Mutating a minibinder against a UspA domain-containing protein

The target is a UspA domain-containing protein from the liverwort order Marchantiales, and the sequence used here may represent just one domain of it. No binding measurements enter this account: every structure and every effect is predicted.

Target sequence: MRAGSLTPGDRSRGSEAEWGPWGVTLSISGDWGRVSEEAMAARNLGVCVDHSPGSFYALNWTMENFAKDGDNVYIIVVNKKNALDETKLSLWGESGSPPIPFDEFKDPNVIKNYGVSPSTEINGIVSDSIKKKKVKVFMKVYFGDAREKITKALAEIPVHAAFMGSRGLSRLEKVLMGSVTNHVVNHAGCPVTVIKLPGESHH

Starting binder, 85 residues: MKKLIERIYKLMEKIEEIFEKYSGNIIYIWKGIYKHLKKILNKIEKRYEDGDEDGEEDEKDEKELKDIYEFLTQSYNILKREFKE

Predicted starting complex, target first:
């Protein structure tokens, strides 16, 4: 796998294993920043989290089973509009926060500005995943209706694939996905994977 | 108000230097939000230049400027750490 050209300045291929059988890419070097193929290899993954056990499971599943070295993972959270006063709503109400590196949420000022303090579960999942894979993890915080804002987020980032839970419906209601998940599945312009918490279908 | 606007513009110059030096999806998303803030800032400046809108609107504008300044300060520090400036 080499983009149509091998750069004359040849580069070390340190950890190219993620590209399937050709551990020998055009990426002959470990310096992806000097080859245009780096832009094609980078994926933007969106994981929608509402702090439910199902959403924690979806995040963990995504990090463990889909994310690869070089991926950018965006944890998408939608808060209510009343989490912001009027002037901040004019700033963040449409397109939410910038993509903030996950580690920045150790700072009380960041937590205060966006109203998000990642739970112990989220912190554990991200920490464990970063130990295993070279991924960058960001928070992107929106304000308003989750159906509208998640759909907007997936397009604006833009994501290559989205991952969500099914929102913990009862067995009879498992045929009916949660209203947010159903809306996103029907309106997203990207692949959407709905990840079910083990055992949900037997409750 | 005028001093705060001057501080905002100085901070914007520093952030723009990062935008010129680096590229990628993160930078493009930050630029989009930055463009939105510029539009808000331009509207506030235009009201200031066109004369006195009375106290209530000035109060809202000043609060918006403070929020923009806090955001830009935090953003500059985050971007510096992300790109190891």
């Amino acid at each position: 796998m080499r983009a149509g050209s091998l750069t004359p300045g040849d580069r070390s291929r340190g950890s190219e294993a993620e590209w399937g059988p050709w551990g020998v890419t055009l990426s002959i070097s470990g310096d992806w920043g000097r080859v245009s193929e780096e832009a094609m290899a980078a994926r933007n993954l969106g994981v929608c989290v509402d702090h439910s056990p199902g959403s924690f499971y979806a995040l963990n599943w995504t990090m463990e089973n889909f994310a690869k070295d070089g991926d950018n993972v965006y944890i998408i959270v939608v808060n209510k509009k009343n989490a912001l006063d009027e002037t901040k709503l004019s700033l963040w109400g449409e397109s939410g926060s910038p993509p903030i590196p996950f580690d920045e949420f150790k700072d009380p000022n960041v937590i205060k500005n966006y109203g998000v303090s990642p739970s112990t579960e989220i912190n554990g999942i991200v920490s464990d995943s970063i130990k295993k894979k070279k991924v960058k993890v960001f928070m992107k915080v929106y304000f308003g209706d989750a159906r509208e804002k998640i759909t907007k987020a997936l397009a604006e980032i833009p994501v290559h694939a989205a991952f969500m839970g099914s929102r913990g419906l009862s067995r009879l209601e498992k045929v009916l996905m949660g209203s947010v998940t159903n809306h996103v599945v029907n309106h997203a312009g990207c692949p959407v994977t709905v990840i079910k918490l083990p055992g949900e279908s037997h409750h | 108000m005028k001093k705060l606007i001057e501080r905002i513009y100085k901070l914007m110059e520093k952030i723009e230097e990062i935008f010129e030096k680096y590229s990628g999806n993160i930078i493009y998303i930050w630029k989009g939000i930055y463009k939105h803030l510029k539009k808000i800032l331009n509207k506030i400046e235009k009201r200031y230049e066109d004369g006195d809108e009375d106290g209530e609107e000035d109060e809202k504008d000043e609060k918006e400027l403070k929020d923009i300044y806090e955001f830009l300060t935090q953003s500059y520090n985050i971007l510096k750490r992300e790109f190891k400036e």

The site centres on the target's helical stretch from E86 to W92 and the proline-rich loop that follows, through P101. Around them lie strand residues Y74, K136 and F138 and helical residues E104, V110, N113 and I157. The binder meets this surface with its second and third helices. Each design below mutates the parent, meaning the best binder so far, and is compared with it.

1. Following E64H and Q74Y, both in helix 3, the binder is predicted to bind the target more weakly. H64 does what the glutamate did, lying against target T87 and hydrogen bonding to S90. The new tyrosine still touches target V110 but lacks the glutamine's hydrogen bond to N113. Binder I26 and I68 also lose contact with target P99 and L91, respectively. The missing hydrogen bond is a plausible cause, though the two mutations cannot be judged separately. The starting binder remains the parent.

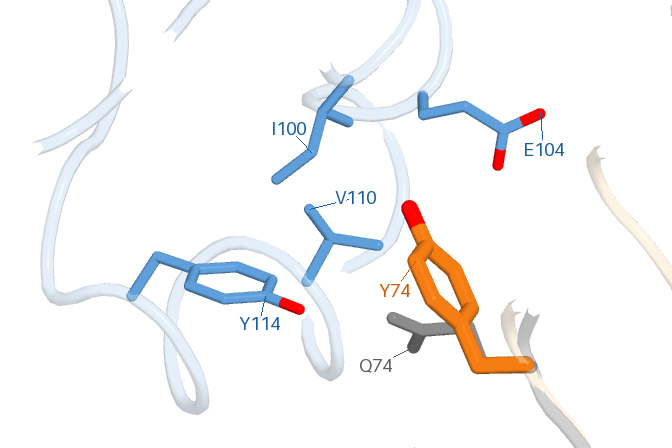
Q74Y near target I100, E104, V110 and Y114, with the old binder laid onto the new pose; in the close-ups the old side chain is gray, the new one orange and target residues blue. Dashes in these pictures mark polar contacts in a single prediction; some don't hold up in repeat predictions, and the text doesn't count them.

2. I29L and D52E together strengthen predicted binding to the target. In helix 2, L29 sits against the same target residues as the isoleucine did: Y74, P99 and I157. Position 52 is in a loop and has no lasting target contact with either acid. One helical turn from L29, binder I33 gains contact with target S95 and S97. Leucine branches farther from the backbone than isoleucine and may let the helix settle more snugly, but neither mutation is tested alone. Both are carried into the new parent.

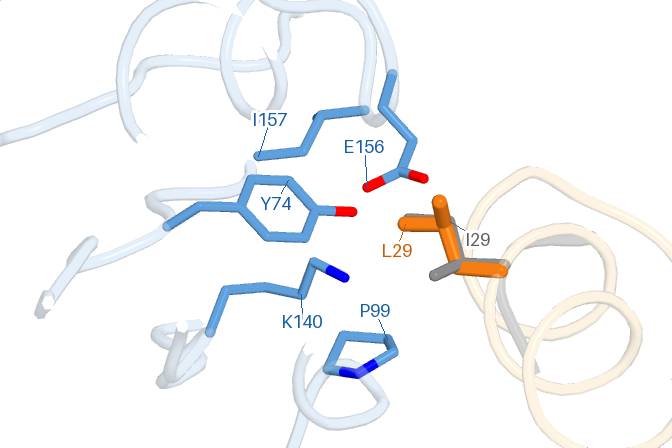
I29L among target Y74, P99, K140, E156 and I157.

3. Predicted binding after R81E is much weaker. In the parent, this helix 3 arginine forms a salt bridge with target E104, whereas the glutamate finds no stable partner. The binder shifts, and helix 2 loses contacts too, including the hydrogen bond from binder W30 to the backbone of target P99. The likely explanation is that charge reversal turns attraction to E104 into repulsion, unsettling even distant parts of the interface. The parent keeps R81.

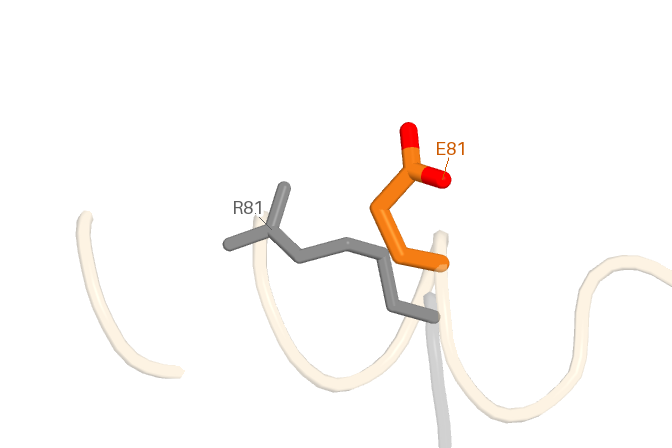
R81E, with the old binder laid onto the new pose and no target residue near enough to draw.

4. Once the D67F variant is adopted, the modelled binder binds the target more tightly. The helix 3 aspartate had a hydrogen bond to target T87 and a salt bridge with K88, but also sat near the like-charged D85. Phenylalanine instead rests against target T87, K88, L91 and W92. Binder L29 now reaches target K140, I40 reaches S90, and E64 hydrogen bonds to T87. In exchange, binder H36 loses its hydrogen bonds to the target backbone and K63 its salt bridge with target D85. Covering a nonpolar patch and removing a repulsion apparently outweigh those polar links. D67F joins the parent.

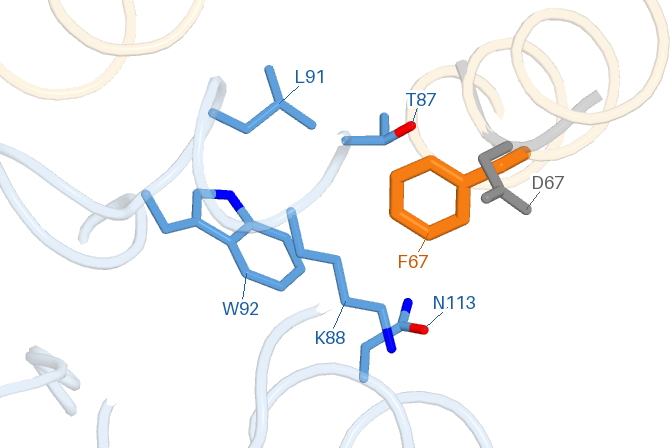
D67F beside target T87, K88, L91, W92 and N113, with the old binder laid onto the new pose.

5. Put simply, S23E with W30Y is expected to make this binder stick to the target less tightly. Loop residue S23 touches target V35, a contact the glutamate does not keep. In helix 2, Y30 preserves the tryptophan's contacts with target P98 and P99, including the backbone hydrogen bond, but no longer reaches I100. Binder Q74 and E82 also lose their packing on target V110 and P101. The smaller ring may cover the loop less fully, although S23E could share the blame. Neither mutation is kept.

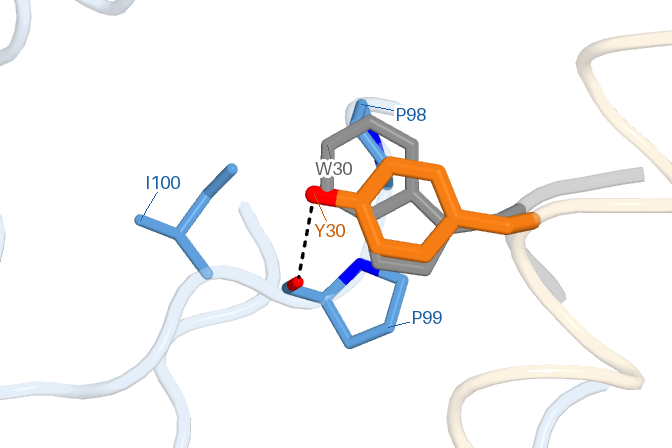
W30Y against target P98, P99 and I100.

6. Following Y34L, the binder is predicted to bind about as strongly as before. This helix 2 position makes no persistent target contact as either tyrosine or leucine, which probably explains its tolerance. Elsewhere, binder N25 picks up target N44, while E64 drops its hydrogen bond to target T87. The parent is unchanged.

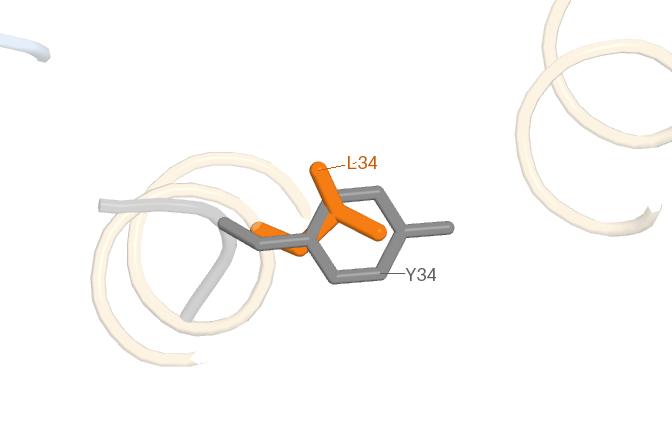
Y34L, with the old binder laid onto the new pose and no target residue within drawing distance.

7. E16D and I40L leave predicted binding essentially unchanged. Binder position 16, in helix 1, stays clear of the target. In helix 2, L40 covers target S90 and L91 just as the isoleucine does, so either aliphatic shape seems to serve. Binder H36 gains a contact with target E94 without evident benefit, and the parent stands.

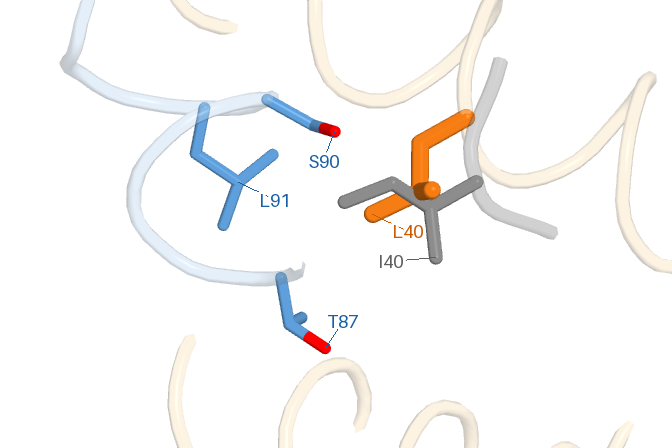
I40L next to target T87, S90 and L91.

8. Binding after L29Y and E82R is computed to be far weaker. Y29 hydrogen bonds to the backbone of target E156 and I157, but of the leucine's packing on Y74, P99, K140 and I157 it retains only P99. In helix 3, R82 still touches target P101 but gives up the glutamate's contact with F138 and salt bridge with K136. The binder moves, and its N25 and I26 come away from target Y74. An oversized ring and a positive charge near a lysine are both reasonable suspects. The pair is discarded.

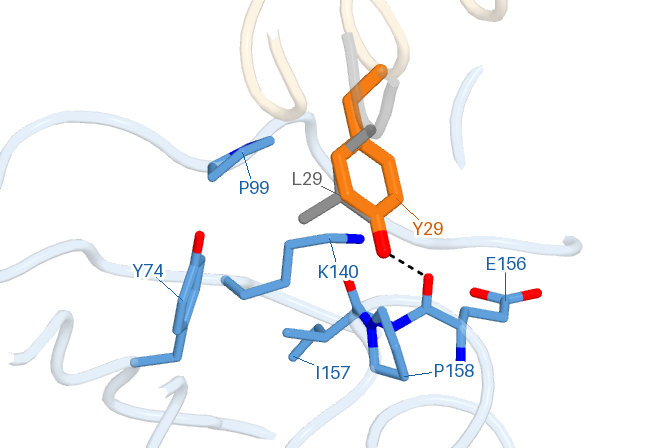
L29Y amid target Y74, P99, K140, E156, I157 and P158.

9. With Q74R and I78M adopted in helix 3, the binder is predicted to hold the target more loosely. R74 only grazes target N109, V110 and N113, where glutamine made a defined contact and a hydrogen bond. M78 keeps target I100 and E104 but loses P101. Binder E82 also leaves P101, and W30 loses its hydrogen bond to target P99. These long, flexible side chains may fit less precisely than the originals. The parent stays as it is.

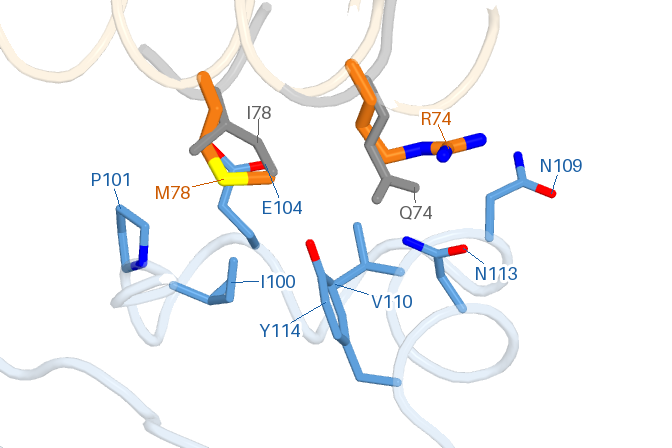
I78M and Q74R with target I100, P101, E104, N109, V110, N113 and Y114.

10. F67I combined with Q74W is expected to make the binder stick less tightly. I67 touches target T87 and L91 but misses K88 and W92, which the phenylalanine ring reaches. W74 leaves target V110 and N113 for P98, I100 and E104, hydrogen bonding to the last. The binder repositions, and its I26 loses target Y74 and P99 while L29 loses K140. New contacts at one spot can thus accompany losses at another. Neither mutation goes forward.

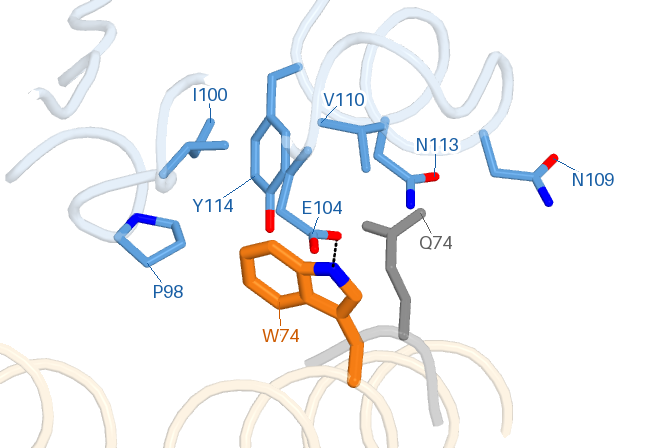
Q74W among target P98, I100, E104, N109, V110, N113 and Y114.

11. Following F67H and E82K, the modelled binder binds much more weakly. The smaller, more polar H67 keeps target T87 and K88 but not the hydrophobic L91 and W92. K82 forms a salt bridge with target D103 in place of the glutamate's bridge with K136, and loses F138. Binder H36 regains its hydrogen bonds to the target backbone, evidently without making up the difference. As in design 8, a positive residue at 82 accompanies a large loss, though again alongside another mutation. The parent is retained.

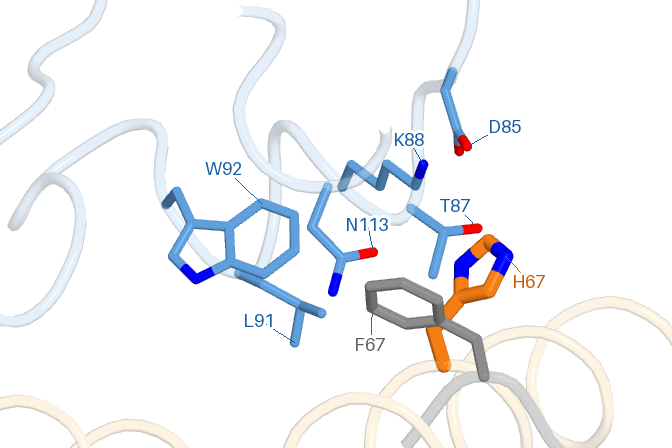
F67H near target D85, T87, K88, L91, W92 and N113.

12. I26V and W30N greatly weaken predicted binding. In the parent's helix 2, I26 nestles against target Y74, P99 and F138, and W30 spans P98 to I100. The variant cannot be placed on the target reliably, so its contacts are unknown. Shrinking both side chains presumably removes too much nonpolar surface around P99. Both original residues stay.

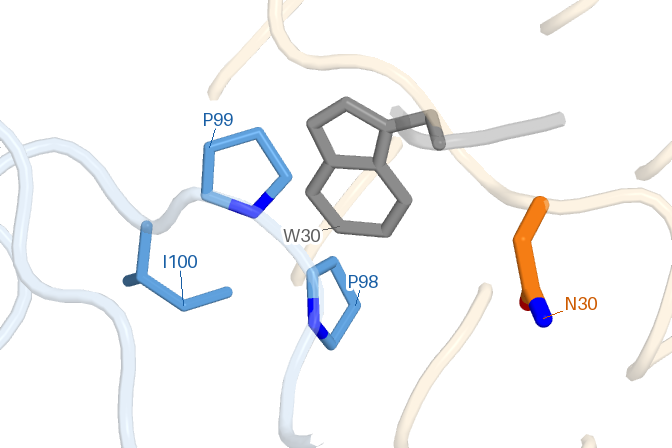
W30N by target P98, P99 and I100, with the variant laid onto the parent's pose.

13. Predicted binding after K38L is about the same. Neither lysine nor leucine at this helix 2 position holds a consistent target contact. The pose does shift, and binder H36 comes to touch target E94, but the contacts offer no clear reason for the movement. The mutation is not taken up.

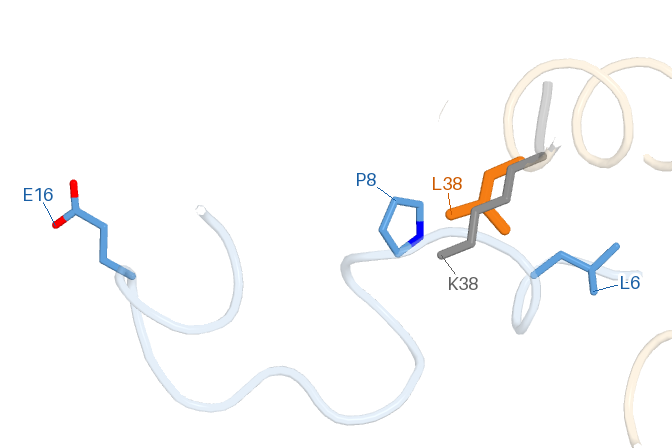
K38L with target L6, P8 and E16.

14. Once N25D and H36V are introduced in helix 2, the binder is expected to bind much as before. D25 trades the asparagine's hydrogen bonds to target Y74 and the I157 backbone for one to N44. V36 rests on target L91, as the histidine does. Binder I26 loses target Y74 and P99, and the contacts do not explain why this costs so little. The parent carries on unchanged.

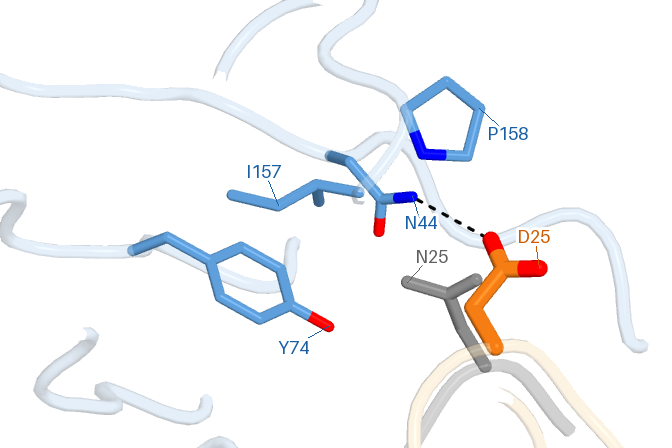
N25D near target N44, Y74, I157 and P158.

15. E16L with F67Y is predicted to make the binder stick far less tightly. Binder position 16, previously out of contact, now touches target L26. Y67 keeps target T87, K88 and L91, adds N113, and hydrogen bonds to W92 and N113, but no longer packs against W92. The pose changes: binder Y9, Y28 and K31 meet target W22, V35 and W32, while binder I26 leaves target Y74 and W30 leaves P99. Either the added hydroxyl or the new hydrophobic spot on helix 1 could be drawing the binder out of place. Both mutations are dropped.

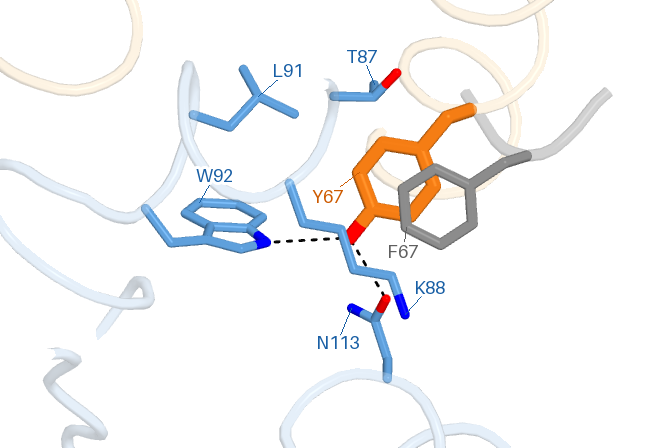
F67Y beside target T87, K88, L91, W92 and N113.

The best binder overall is design 4, carrying I29L, D52E and D67F. It is predicted to bind far better than the starting binder, and its modelled interface is a confident one.

Final sequence: MKKLIERIYKLMEKIEEIFEKYSGNIIYLWKGIYKHLKKILNKIEKRYEDGEEDGEEDEKDEKELKFIYEFLTQSYNILKREFKE

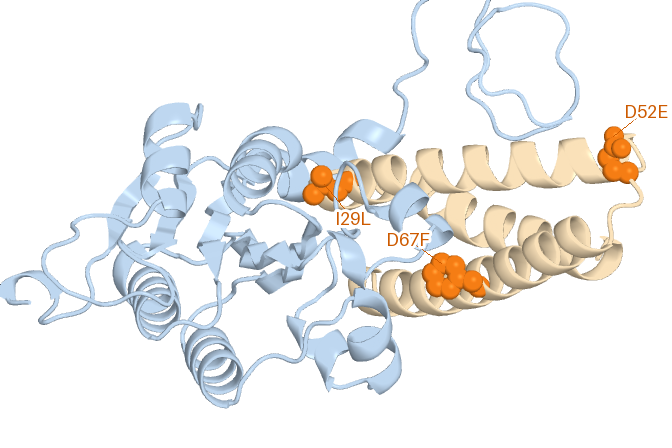
The whole final complex, with the target pale blue, the binder pale orange and side chains that differ from the start shown as orange spheres.

For this target, the predictions favor a binder that covers two largely nonpolar patches. Around target P98, P99 and Y74, they favor aliphatic residues at binder positions 26, 29 and 33 and tryptophan at 30. Around target L91 and W92, they favor phenylalanine at 67, alongside F71, L37 and either isoleucine or leucine at 40. Along helix 3, the preferred design has Q74 hydrogen bonding to target N113, I78 against P101, a positive residue at 81 facing E104, and a negative one at 82 facing K136.

The evidence is clearest for F67 and R81, whose positions are each tested by a single mutation. The predictions argue against reversing the charge at 81 and, from paired mutations only, against a positive residue at 82, shrinking 26 and 30 together, tyrosine at 29, bulkier residues at 74, and isoleucine, histidine or tyrosine at 67. Binder positions 25, 34, 36 and 38 appear to tolerate the changes tried, with no predicted gain.